# Side-chain preferences of a minibinder against limonene-1,2-epoxide hydrolase

The target was a bacterial limonene-1,2-epoxide hydrolase. Its sequence: MTPDTLVTEFCKEWADADIAKIVDYFTDDIVYHNIPMEPVVGREAVRTFIEQFVGAFGNIDFQTKRQVSGGDVVMNERIDVFSINGAEVALPVMGVFEVRDGRISAWRDYFDMAPITAAAGQG

The starting design was a 63-residue minibinder that faced the target with two helices: VKTKDEKADEKAVRTANFALTIAKLLIEKYGRPGSLDNAEDFVRIAYIVLRNALRRIRERRAR

The site comprised the target's I35–E38 loop, a helical stretch from F49 to F57, the region around I84 and N85, and the C-terminal segment from M113 to G123. Nothing was tested in the laboratory; all structures and effects on binding were computed. Each candidate was made from, and compared with, the best design up to that point, called the incumbent.

## The target's C-terminal segment and F49–F57 helix

The first candidate combined D41H and I48F and was predicted to bind far better. D41 had rested against target M113; H41 kept that contact, reached A114 and hydrogen-bonded to T117. F48, like the isoleucine before it, covered target A120 and G121, and its backbone gained a hydrogen bond to N85. Binder N52 also gained a bond to target N85, while T15 lost target I84 and N38 lost its bond to the target P36 backbone. Rings may suit this surface of mostly small residues, although neither change was tested alone. Both were carried forward.

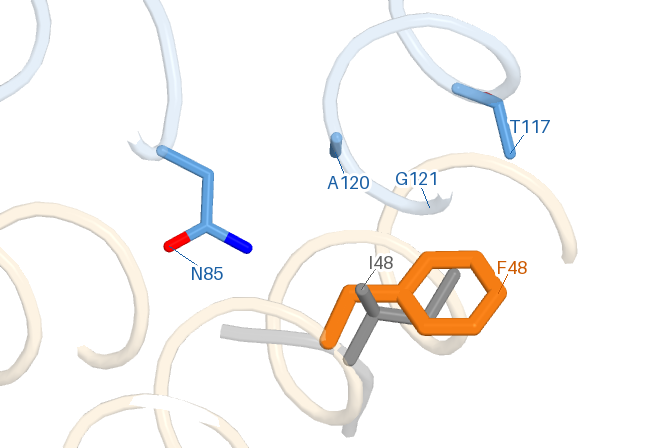
I48F beside target N85, T117, A120 and G121, with the old side chain in gray, the new one in orange and target residues in blue. Only one of the repeated predictions is pictured each time, with dashes for its possible hydrogen bonds; the discussion ignores those that don't recur across predictions.

With F18L and R51E, predicted affinity decreased. F18, on the binder's first helix, had spanned target M37, F49, Q52, F53, A56 and F57, whereas leucine reached only Q52 and F53. E51 lost the arginine's hydrogen bond to the target G121 backbone, and binder R32 lost its bond to the target M37 backbone. Poorer filling of the aromatic patch was a plausible contributor.

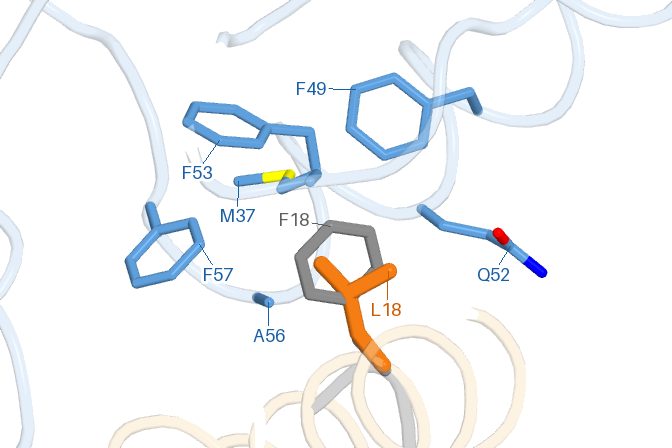
F18L among target M37, F49, Q52, F53, A56 and F57.

The pair T15M and F42L was predicted to be severely damaging. M15 reached target I84 but lacked the hydroxyl with which threonine could bond to the A56 backbone. On the second helix, F42 had bridged target M37 and M113, and leucine retained only M113. New contacts elsewhere, including binder I45 against target I116, apparently did not compensate.

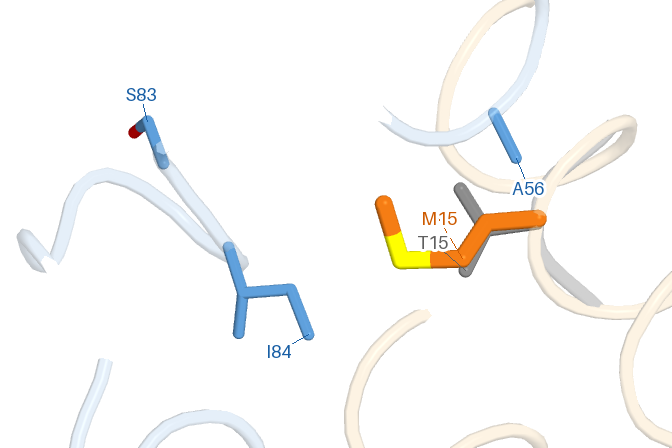
T15M near target A56, S83 and I84.

For T15F with H41M, the predicted effect was strongly negative. No reliable binding arrangement emerged, so only the former contacts could be interpreted. T15 had hydrogen-bonded to the backbone of target A56, and H41 to target T117. Nonpolar replacements probably removed a polar anchor from each binder helix.

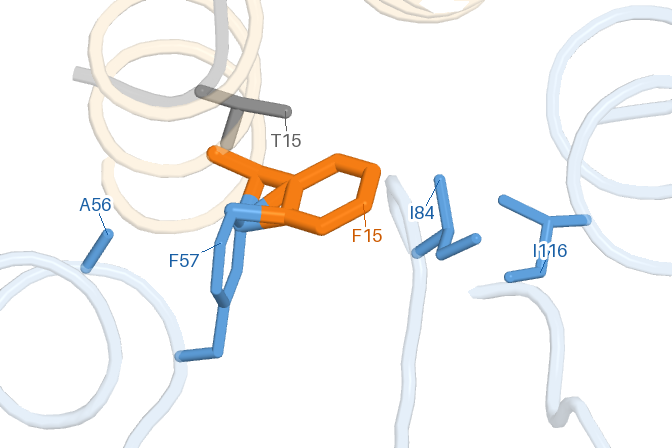
T15F with target A56, F57, I84 and I116.

A candidate carrying F18V and I45T was expected to be a much weaker binder, and its placement on the target was uncertain. Valine was probably too short to cover the patch around target F53 and F57 as F18 had done. Threonine also offered less nonpolar surface where I45 had leaned on target T117.

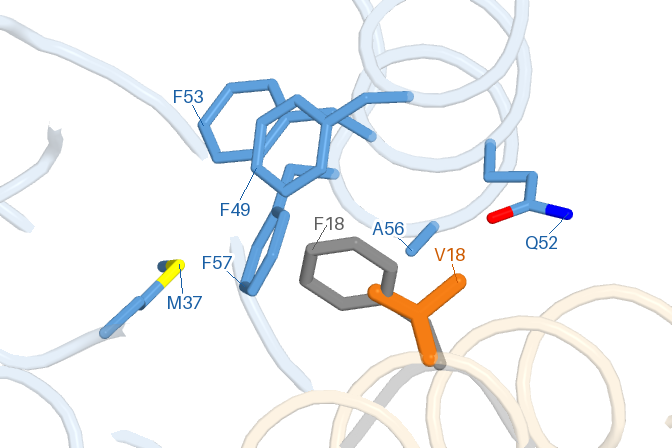
F18V overlaid on the incumbent's pose, with target M37, F49, Q52, F53, A56 and F57.

F18V was next paired with H41M, and predicted affinity fell sharply. This complex could not be modelled with confidence either. The candidate gave up both the broad reach of the F18 ring and the histidine that had bonded to target T117. Each change had now appeared with different partners, which cast suspicion on both without separating their costs.

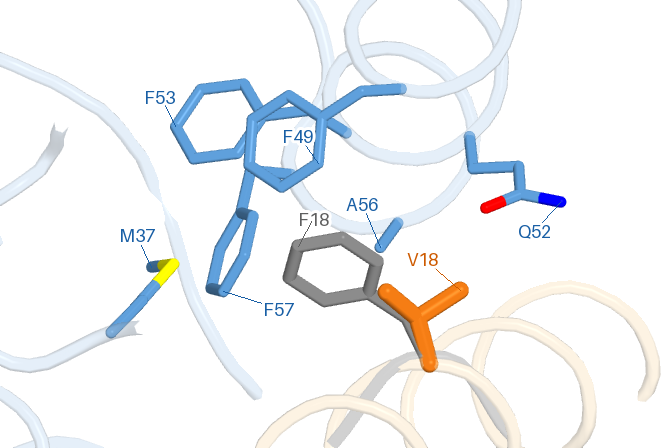
F18V superimposed on the incumbent's pose beside target M37, F49, Q52, F53, A56 and F57.

## The target's I35–E38 loop and N85 region

L26F together with F42Y was predicted to bind far worse, with no well-defined pose. In the incumbent, L26 lay against target M37 and E38, and F42 against target M37 and M113. Both changes added bulk around the same methionine, so crowding or an awkwardly buried tyrosine hydroxyl could have been responsible.

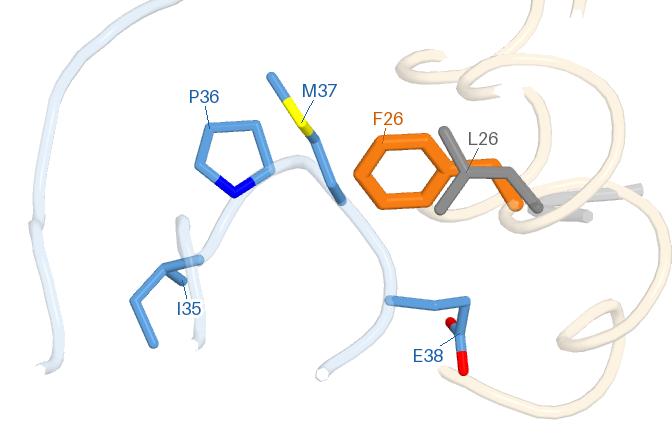
L26F placed on the incumbent's pose, with target I35, P36, M37 and E38.

The combination of Y30G and N52S was predicted to be advantageous. Y30, in the binder's loop, had made no persistent contact, and glycine only grazed target E38. S52 kept the hydrogen bonds to target N85 and the G123 backbone, while shedding the asparagine's packing against N85. These contacts did not explain the gain, although glycine may have eased the turn between the helices. This candidate became the incumbent.

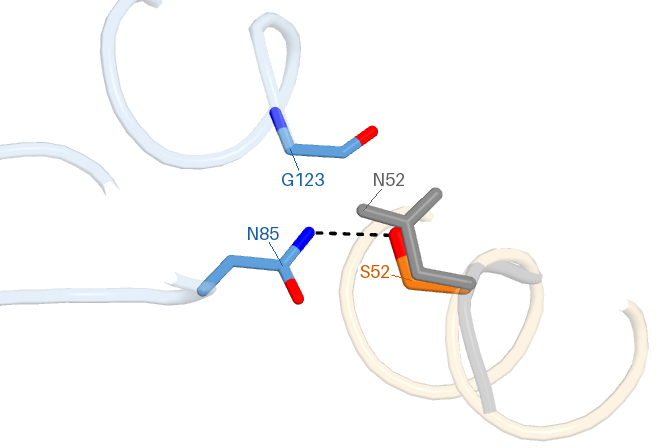
N52S beside target N85 and G123.

L26F and F48I together produced a large decrease in predicted affinity and left the binding mode unresolved. Isoleucine removed the ring lying over target A120 and G121, but it had been compatible with a modelled interface in the starting design. Both candidates containing L26F lacked a dependable pose, suggesting that phenylalanine fitted poorly beside target M37 and E38.

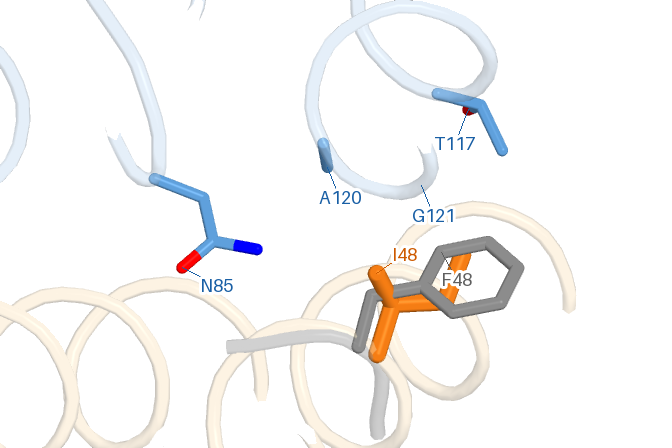
F48I with target N85, T117, A120 and G121.

The candidate with K29F and S52V was expected to be a far weaker binder. Position 29 only brushed target E38 with either side chain. Valine, having no hydroxyl, lost the serine's bonds to target N85 and G123 and made no lasting contact in their place. Binder K11 and R44 also lost contact with target F57 and T117, respectively. Loss of the polar attachment at position 52 seemed the likeliest explanation.

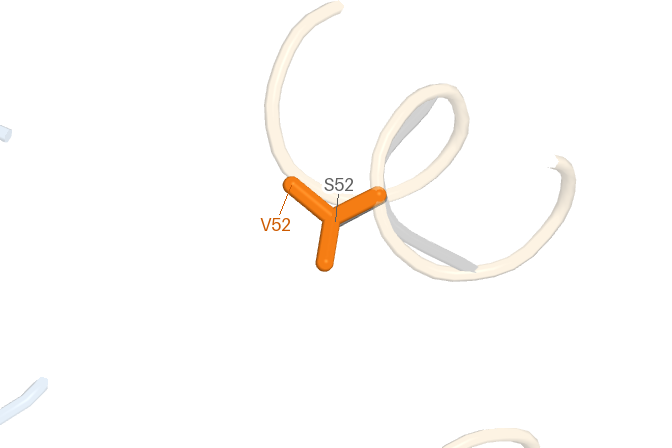
S52V with the incumbent overlaid on the candidate's pose and no target residue near enough to be drawn.

## The interface rim and the binder's second helix

R14K and R44K were predicted to be tolerated, leaving binding about the same. K14 still lay against target G55 but lacked the arginine's hydrogen bond to its backbone, and K44 preserved the contact with target T117. A long, basic side chain appeared sufficient at both positions. The incumbent was retained.

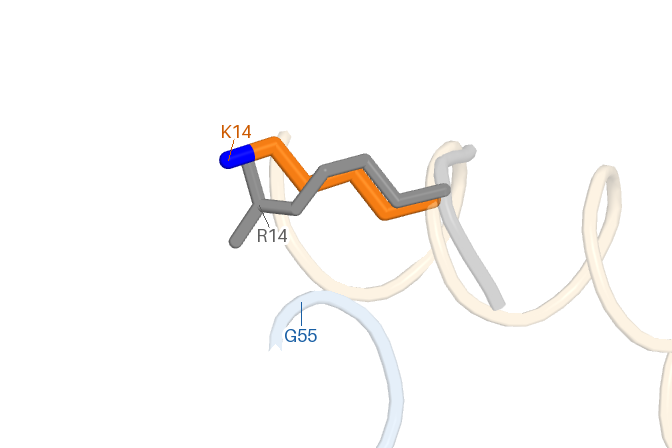
R14K next to target G55.

Introducing H41Q and S52N had a negative predicted effect. Glutamine kept the contact with target M113 and the bond to T117, but no longer touched A114. N52 maintained the bonds to target N85 and G123, and further contacts appeared elsewhere, including binder T15 against target F57. The histidine ring or the compact serine may have fitted better, and extra contacts did not ensure a better prediction.

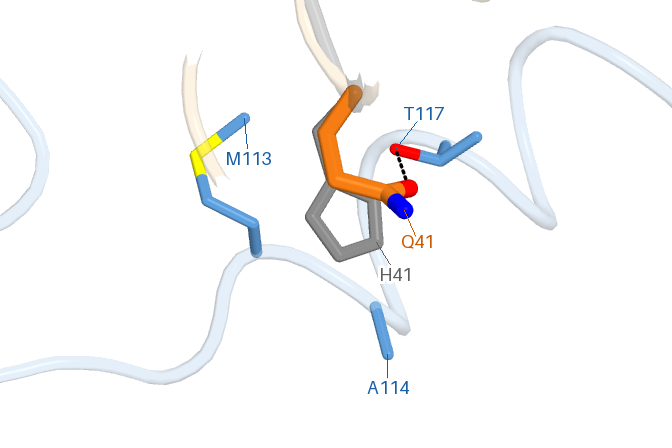
H41Q beside target M113, A114 and T117.

The R32L and F48T candidate was predicted to bind worse. From the binder's loop, R32 had formed a salt bridge with target E38 and a hydrogen bond to the M37 backbone; leucine made neither. T48 still touched target A120 and G121 but lost the backbone bond to N85. Either polar loss could have contributed.

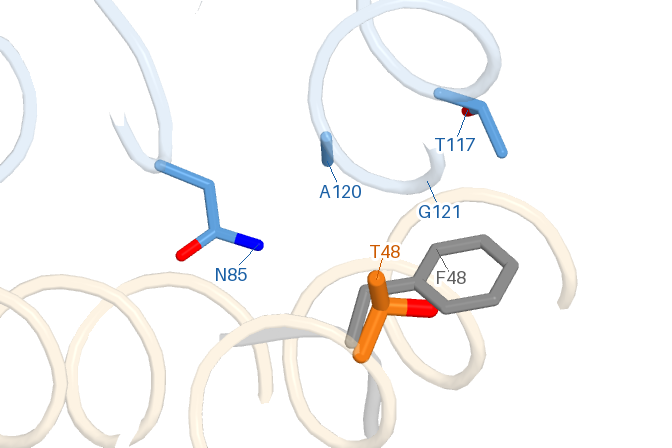
F48T near target N85, T117, A120 and G121.

R32K with F48M was also predicted to be damaging. Methionine reproduced the contacts of F48 with target N85, A120 and G121. Lysine kept the positive charge but only skimmed target H33, I35 and M37, without the salt bridge or backbone bond. This pointed toward a need for arginine's reach and branched hydrogen-bonding group, though a cost from F48M was not excluded.

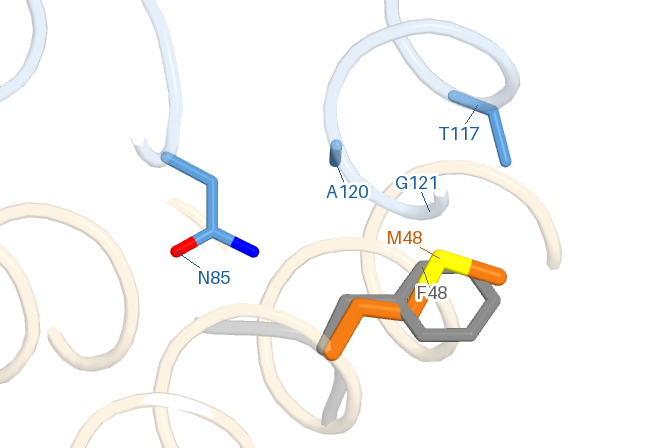
F48M against target N85, T117, A120 and G121.

Combining K11W and N38I had a strongly negative predicted effect, and no trustworthy model of the complex resulted. K11 had rested on target F57, and N38 on target P36. The bulky tryptophan may have crowded the rim, or the branched isoleucine may have disturbed the start of the binder's second helix. Without a reliable pose, the cause remained open.

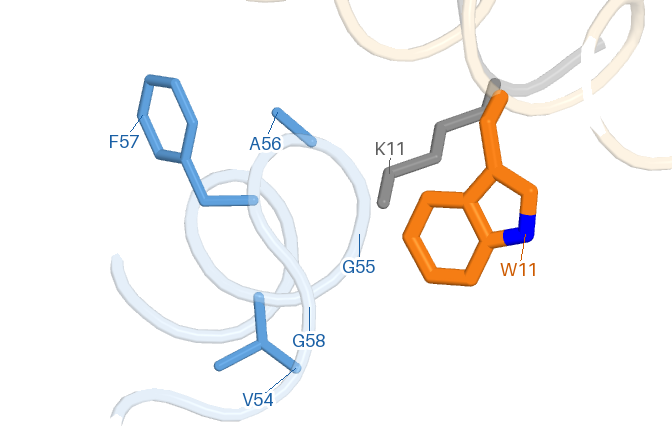
K11W beside target V54, G55, A56, F57 and G58.

After K11R and F48L, predicted affinity was essentially unchanged. R11 kept the lysine's contact with target F57 and added hydrogen bonds to the A56, F57 and S83 backbones and the S83 side chain. L48 preserved the contacts with target N85, A120 and G121. Both changes may have been neutral, or a gain at position 11 may have offset a loss at 48. Neither was carried forward.

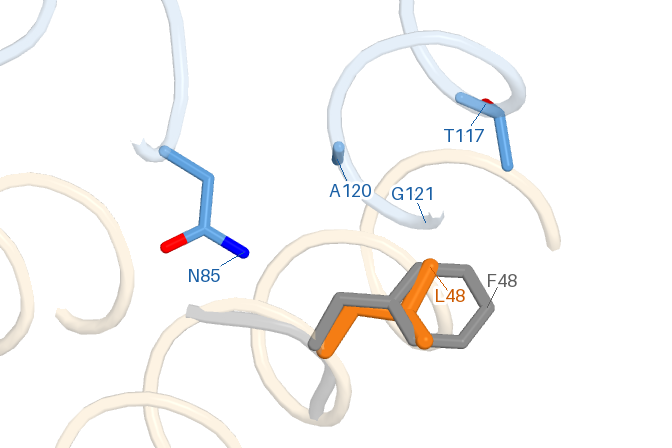
F48L with target N85, T117, A120 and G121.

## The interface as a whole

The best design carried Y30G, D41H, I48F and N52S. It was predicted to bind far better than the starting design, with a confidently modelled interface. Its sequence: VKTKDEKADEKAVRTANFALTIAKLLIEKGGRPGSLDNAEHFVRIAYFVLRSALRRIRERRAR

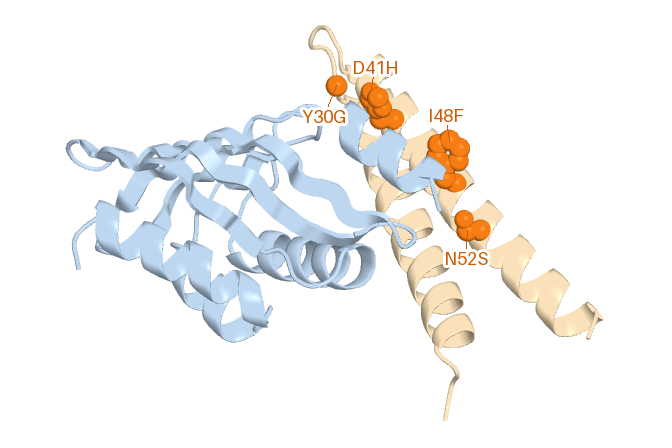
The final complex, with the target in pale blue, the binder in pale orange and side chains that differ from the start as orange spheres.

Because changes were made in pairs, the preferences at single positions were inferences. The predictions favored a nonpolar center, with binder F18 on the target's F49–F57 helix, F42 between target M37 and M113, I22 and L26 beside target M37, and I45 on target T117. Over target A120 and G121 they favored phenylalanine at position 48, with leucine a possible alternative.

Around this center, they favored specific polar partners: threonine at 15 for the target A56 backbone, arginine at 32 for target E38 and the M37 backbone, histidine at 41 for target T117, and serine at 52 for target N85 and G123. Glycine appeared to suit loop position 30, and either lysine or arginine appeared acceptable at 11, 14 and 44.

The predictions argued against smaller aliphatic side chains at 18, leucine or tyrosine at 42, bulky aromatics at 11 and 26, and isoleucine or threonine at 48. They also consistently disfavored candidates that traded the hydrogen-bonding side chains at 15, 32, 41 or 52 for nonpolar ones.